The target is a bacterial four-helix bundle protein, possibly one domain of a longer chain. Its binding site spans helices and loops, mixing hydrophobic and polar side chains.

Target sequence: MKRDIVERTYSLALRIIKFVKTLPKETSVFVLGRQLVASGTSIAANVEEAQGAFSKDDFIYKMQTAFKEALETNLWLRLIFDAKLSDASELKSLLQESTEIKKILASIVKNSKK

Starting minibinder, 65 residues: MEKLTVKFLKNDKNFVIALFEVLGGPEISEKVEEFLKVLEEKPDDEEMTFAEVMELAREVNKKFQ

Co-folded model of the target and the binder:
């Protein structure tokens, strides 16, 4: 499995932006979609910010934040799946990728703290 | 400014791995080995700011791109 977290988080963010456009146009779904885009794009943003961290603590903070956003992203995707708000094959693919990214980010955070 | 010793960096391979994962690209193991090789040329007590550590990591990363 390729572990280029920079490319994978950027790609995930872009795929999430496109995916949200396919959701039903209802008020409750708009709220979920907004939350999903926010958390999904924040993963990539924090990974990018970690590249420019000004200290080890700042680096760890950015990576911890990226991990938290991945947890939230995975939650929103699972809710969309369980509430049957989409039957697109992309949803299952996003669930798989967000889970893998979450695991990679957890590993990076653990390695950074030692 | 936070400073890290060369000794710390040489002894915390996991932290060095994390740096290269965040910088992106393949060949993480090879990049870590090259980074540590450069550090072997420095005194263990030499201090580096985090910015200097990241710049060295970026320089190593470029060799593999």
């Amino acid at each position: 499995m390729k572990r280029d977290i920079v490319e994978r988080t950027y790609s995930l963010a872009l795929r999430i932006i496109k995916f949200v456009k396919t959701l039903p146009k209802e008020t409750s779904v708009f709220v979920l979609g907004r939350q999903l885009v926010a958390s999904g794009t924040s993963i990539a943003a924090n990974v990018e910010e970690a590249q420019g961290a000004f200290s080890k603590d700042d680096f760890i903070y950015k990576m911890q934040t990226a991990f938290k956003e991945a947890l939230e992203t995975n939650l929103w995707l699972r809710l969309i799946f369980d509430a049957k708000l989409s039957d697109a094959s992309e949803l299952k693919s996003l669930l798989q990728e967000s889970t893998e990214i979450k695991k990679i980010l957890a590993s990076i955070v653990k390695n950074s703290k030692k | 400014m936070e400073k890290l010793t060369v000794k710390f960096l040489k002894n915390d391979k996991n932290f060095v791995i994390a740096l290269f994962e965040v910088l992106g690209g393949p060949e993480i193991s090879e990049k870590v080995e090259e980074f540590l090789k450069v550090l072997e040329e420095k005194p263990d007590d030499e201090e580096m700011t985090f910015a200097e550590v990241m710049e060295l990591a970026r320089e190593v990363n470029k060799k593999f791109q």

At the start, the binder's second helix lies against target A50, Q51, K56, F59, M63, I108, N111 and S112, while its fourth helix meets the target loop from A53 to S55. All structures and changes in binding described here are computed, with nothing measured at the bench. Each candidate is built on the running best and compared with it. Residues belong to the binder unless marked as the target's.

## Candidate 1: Position 23

What does L23R do in the second helix?

Prediction: Binding is predicted to be severely impaired. L23 only grazes target V6 and Q51, yet with arginine the binder cannot be placed reliably. A long, charged side chain may be hard to accommodate here.

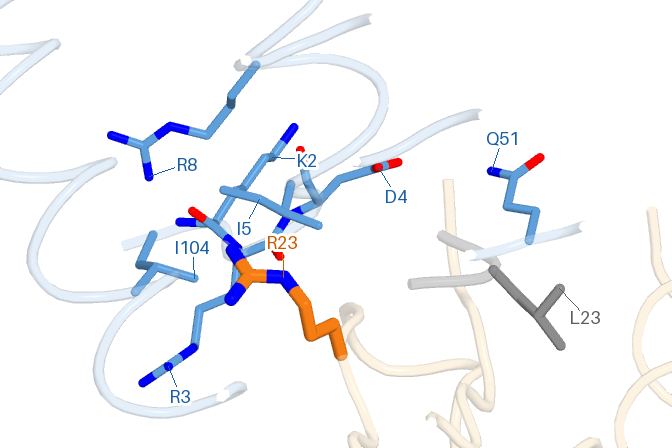
L23R, overlaid on the earlier pose near target D4, I5 and Q51, with the old side chain gray, the new one orange and target residues blue. Here and below, any dashes link polar atoms that lie close in one sampled model; the discussion ignores those that don't recur across predictions.

## Candidate 2: Position 4

How does L4E, in the first strand, affect binding?

Prediction: Predicted binding is essentially unchanged, and L4 stays. Both side chains merely brush target K56, so the opposite charges come close without forming a salt bridge.

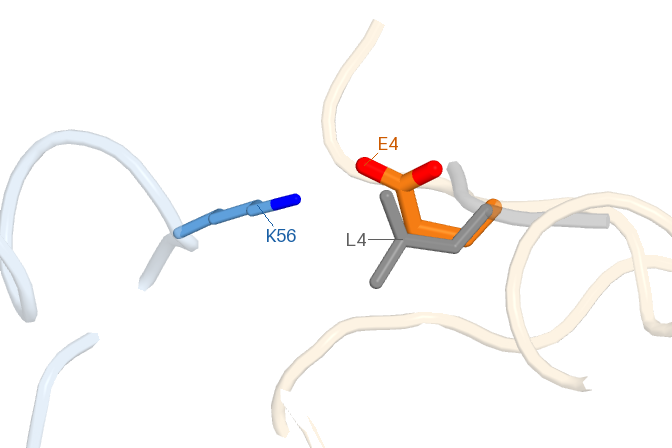
L4E beside target K56.

## Candidate 3: Positions 1 and 21

What follows from M1S/E21Q?

Prediction: The pair is predicted to improve binding and becomes the running best. Position 1 has no lasting target contact either way. In the second helix, Q21 keeps glutamate's packing against target I108 and adds a hydrogen bond to target N111, which A18 now also touches. An amide can donate as well as accept hydrogen bonds, which may help, but neither substitution is tested alone.

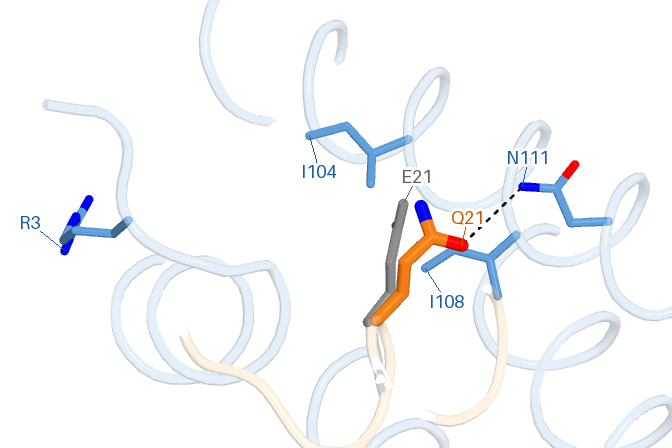
E21Q with target I104, I108 and N111.

## Candidate 4: Position 50

How does the fourth helix take F50Q?

Prediction: A large predicted loss results. F50 rests against target A53, F54, S55, K56 and F59, whereas the glutamine variant has no dependable bound arrangement. A flexible amide probably cannot replace the ring's broad nonpolar face.

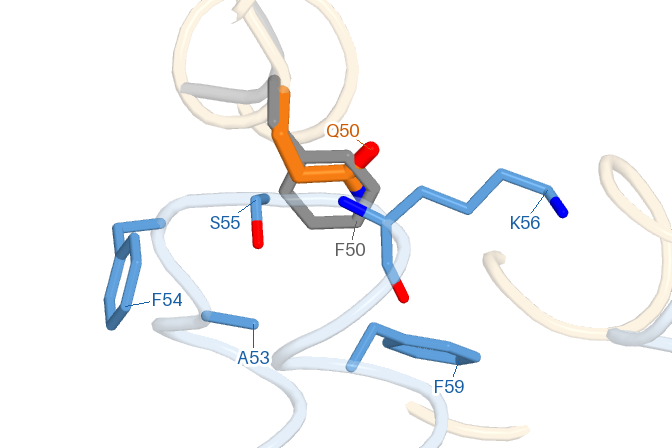
F50Q, overlaid on the earlier pose, with target A53 to K56 and F59.

## Candidate 5: Positions 19 and 50

What happens with L19M/F50L?

Prediction: Together they are predicted to destabilize the complex. In the second helix, M19 only skims target F59, against which L19 packs. L50 retains target A53 and S55 but loses target F54, K56 and F59. D12 gains a salt bridge to target K56 and F15 reaches target F59, apparently without making up for the thinner packing. Either substitution, or both, could be responsible.

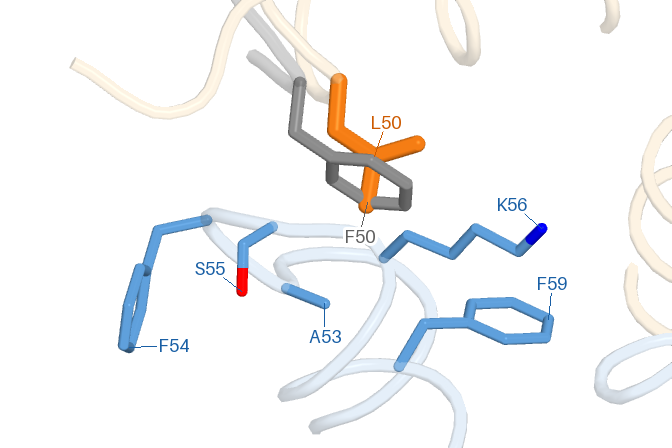
F50L with target A53 to K56 and F59.

## Candidate 6: Position 22

What is the effect of V22A in the second helix?

Prediction: Modelled binding holds about level, so V22 remains. Alanine keeps the backbone hydrogen bond to target Q51 and contact with target F59, but gives up packing against target A50, Q51 and M63. New polar links, from D12 to target K56 and Q21 to target S107, may offset this.

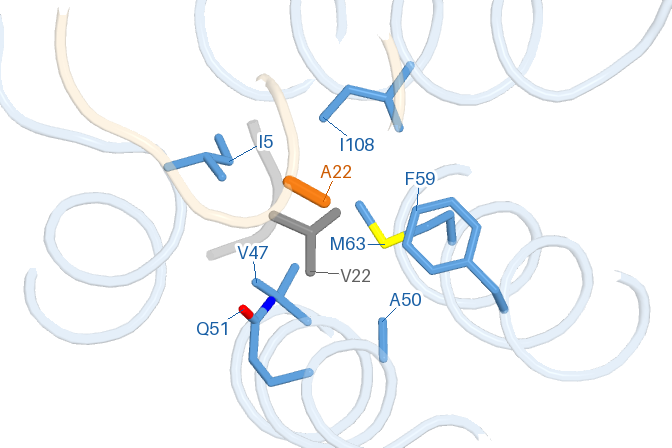
V22A among target A50, Q51, F59 and M63.

## Candidate 7: Position 21

How does Q21M fare?

Prediction: It is predicted to impair binding. Methionine still lies against target I108 but loses the hydrogen bond to target N111, and the V22 backbone bond to target Q51 also goes. Since glutamate lacks the bond to target N111 too, glutamine's amide seems to matter.

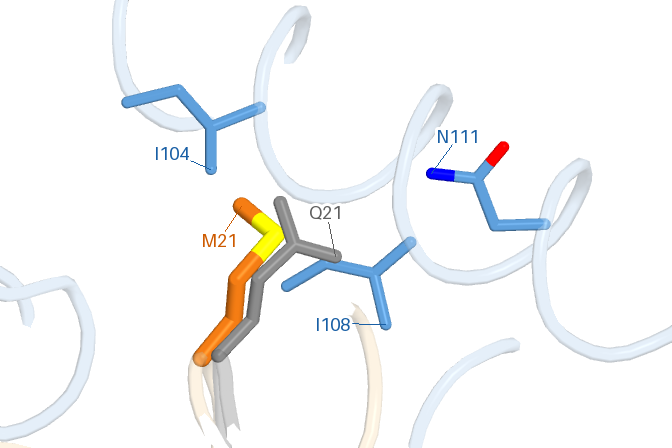
Q21M with target I104, I108 and N111.

## Candidate 8: Position 50

What does the added hydroxyl of F50Y do?

Prediction: The substitution is predicted to destabilize the complex greatly. Tyrosine touches the same target residues as phenylalanine, though A18 leaves target F59 and E2 approaches the like-charged target D57. These contacts hardly explain so large an effect; burying a hydroxyl without a partner is one possible cost.

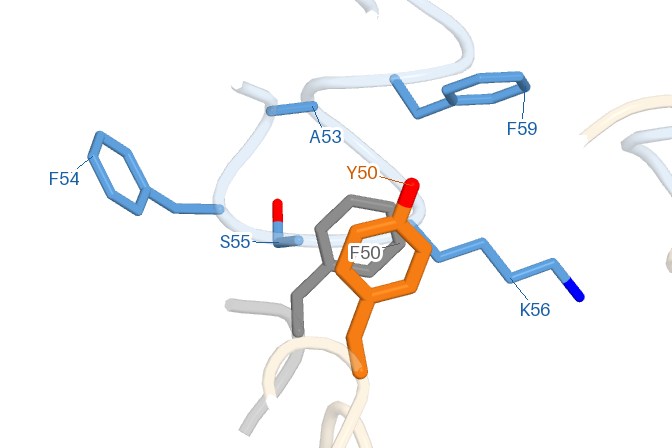
F50Y with target A53 to K56 and F59.

## Candidate 9: Position 15

What comes of F15N in the second helix?

Prediction: The predicted loss is severe. F15 packs against target K56 and S112 and shares a backbone hydrogen bond with target N111. With asparagine, no reliable placement emerges, suggesting that the ring helps seat this helix.

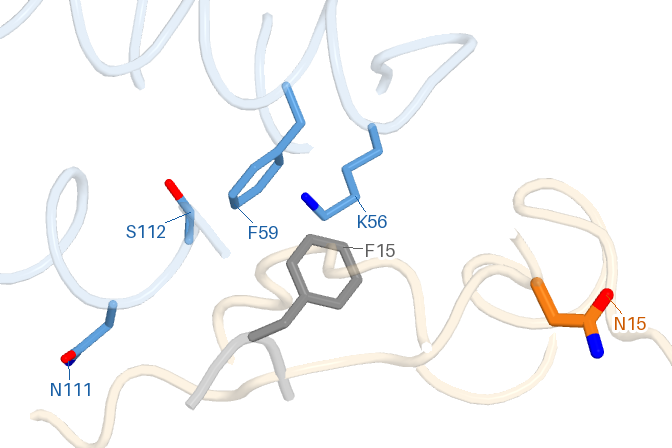
F15N, overlaid on the earlier pose, with target K56, F59, N111 and S112.

## Candidate 10: Position 17

How does I17V compare?

Prediction: No appreciable change is predicted, and I17 is retained. Either side chain on the second helix makes only glancing contact with target N111, so trimming one carbon probably removes little from the interface.

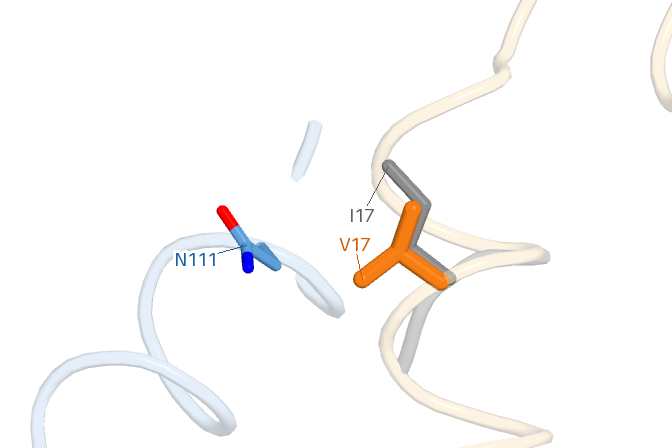
I17V beside target N111.

## Candidate 11: Position 24

What does G24R do in the loop after the second helix?

Prediction: Binding is predicted to be impaired. Arginine packs against target D4 and V6, which glycine scarcely reaches, but A18 loses target F59 and V22 loses its backbone bond to target Q51. The added bulk may nudge the neighboring helix out of place.

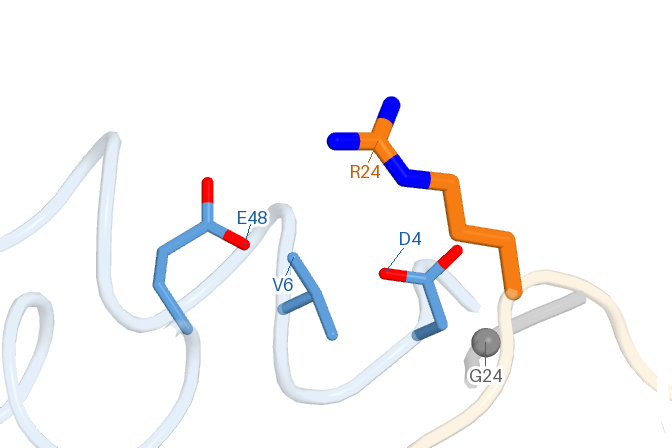
G24R with target D4, V6 and E48.

## Candidate 12: Position 8

How does the first helix take F8E?

Prediction: F8E is predicted to stabilize the complex and joins the running best. F8 lies against target K56 and K114, while E8 makes no persistent contact. However, D12 now forms a salt bridge with target K56, and F15 packs against target F59. The benefit is plausibly indirect, with removal of the ring freeing the target lysine to pair with D12.

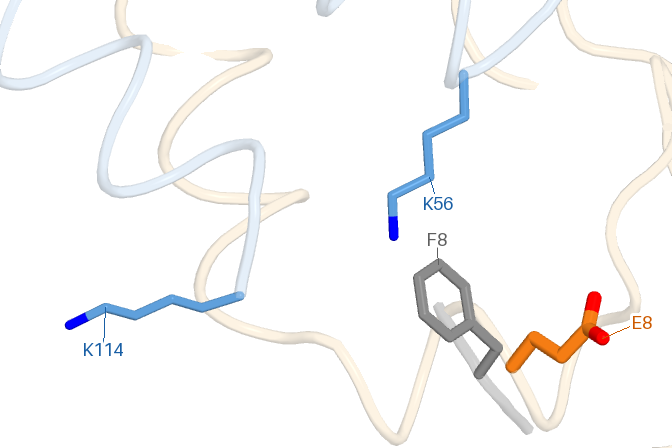
F8E with target K56 and K114.

## Candidate 13: Position 14

What follows from N14K in the second helix?

Prediction: The computed outcome is about even, leaving the running best as it is. Lysine packs against target N111 as asparagine does, and its charge finds no new partner.

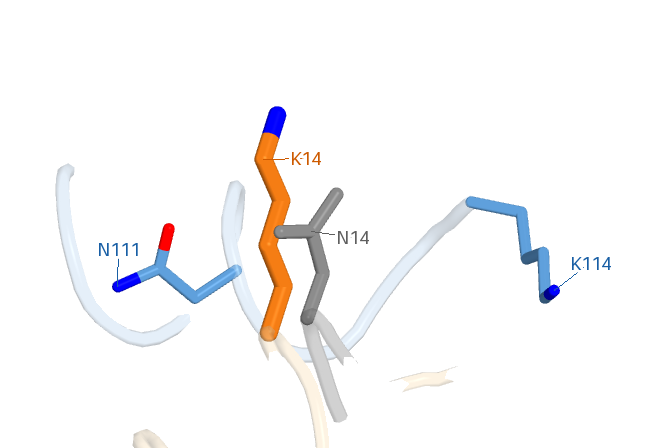
N14K with target N111 and K114.

## Candidate 14: Position 19

What is the effect of L19Y?

Prediction: It brings a large predicted loss. Both residues pack against target F59, and V22 gains contact with target I5, so the contacts leave the result unexplained. Leucine's shape may fit best, which would also agree with methionine's looser contact in candidate 5.

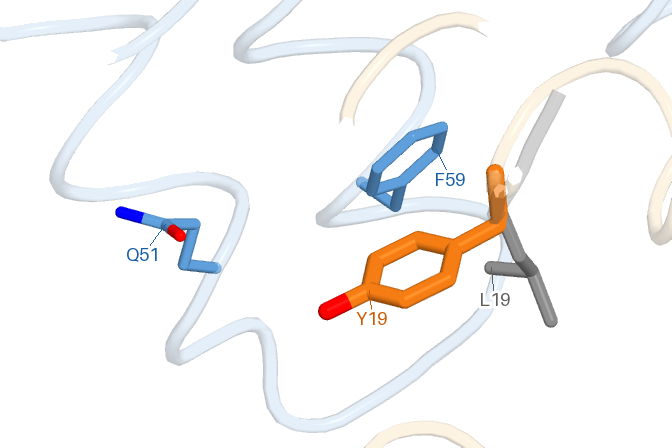
L19Y with target Q51 and F59.

## Candidate 15: Position 15

How does F15S fare?

Prediction: Serine is predicted to destabilize the complex. It hydrogen-bonds to target K56 and the backbone of target S112, and its own backbone bonds to target N111. Yet the ring's packing against target K56, F59 and S112 is gone. As with F15N, a small polar residue appears to be a poor exchange for hydrophobic surface.

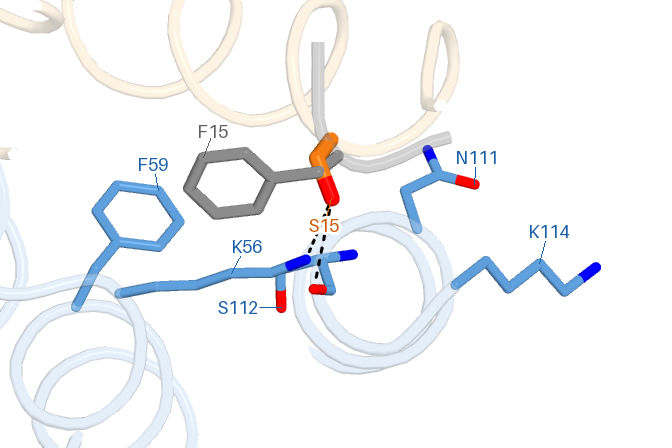
F15S with target K56, F59, N111 and S112.

## Candidate 16: Position 14

What happens when N14G removes the side chain?

Prediction: The result is a predicted gain, and N14G is carried forward. Glycine only brushes target N111 and S112, while I17 takes up packing against target N111. F15 loses target S112, and F50 loses target F54 and K56. Glycine usually costs helix stability, but here it may let the helix settle in a way that asparagine and lysine do not.

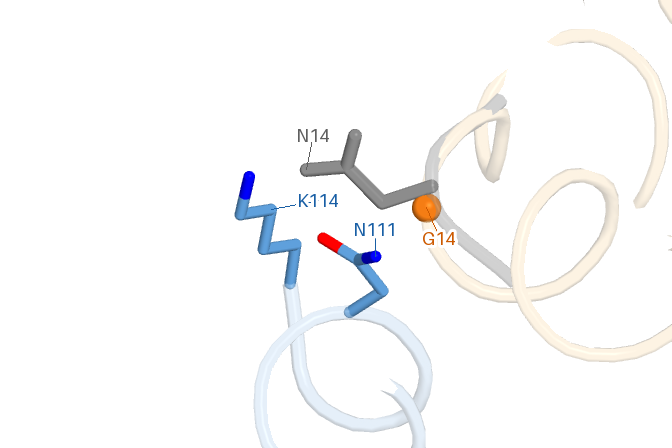
N14G with target N111 and K114.

## Candidate 17: Position 4

What comes of L4Y?

Prediction: L4Y is predicted to impair binding sharply. L4 by now packs against target K56, and tyrosine keeps that contact while adding a hydrogen bond to the same residue's backbone. The contacts do not account for the loss. Since glutamate is tolerated in an earlier design, ring bulk is a possible cause.

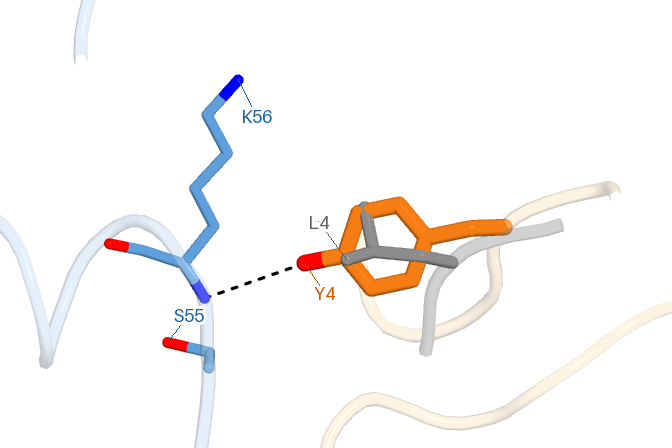
L4Y with target S55 and K56.

## Candidate 18: Position 54

How does M54H, in the fourth helix, affect the complex?

Prediction: Strong destabilization is predicted. M54 hardly meets target Q51, whereas histidine packs against it and hydrogen-bonds to its backbone. These added contacts offer no explanation, though a rigid polar ring may fit less readily than flexible methionine.

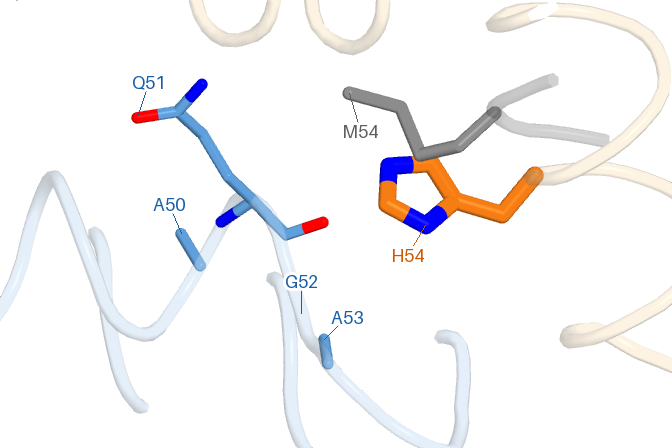
M54H with target A50 to A53.

## What this target wants from a binder

The overall best is candidate 16, which carries M1S/F8E/N14G/E21Q and is predicted to bind far better than the starting design.

Final sequence: SEKLTVKELKNDKGFVIALFQVLGGPEISEKVEEFLKVLEEKPDDEEMTFAEVMELAREVNKKFQ

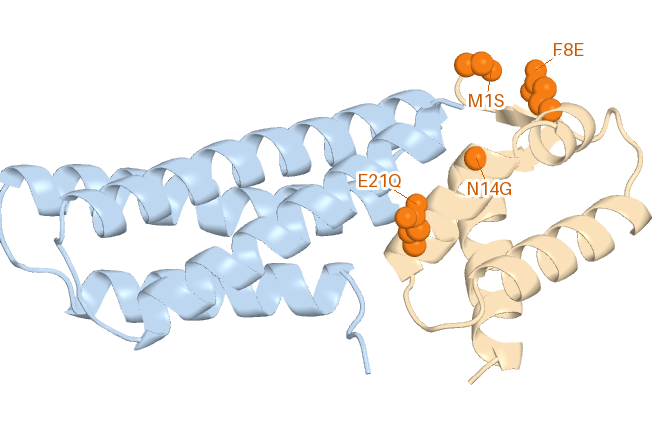
The final complex, with the target pale blue, the binder pale orange and side chains that differ from the start as orange spheres.

The predictions favor a hydrophobic cluster around target F59, built from F15, L19, V22 and F50. Phenylalanine is preferred at 15 and 50 and leucine at 19, while position 22 tolerates alanine.

Around that cluster, they favor glutamine at 21, lying against target I108 and hydrogen-bonding to target S107 and N111. They also favor glycine at 14, with I17 and A18 against target N111. Target K56 is best met by L4, F15 and a salt bridge from D12, with glutamate rather than phenylalanine at 8.

The predictions argue against small polar residues at 15, glutamine at 50, tyrosine at 4, 19 or 50, arginine at 23 or 24, and histidine at 54. Several of these add packing or hydrogen bonds and still bring a predicted loss, so a new contact has to be judged by how the whole interface fits around it.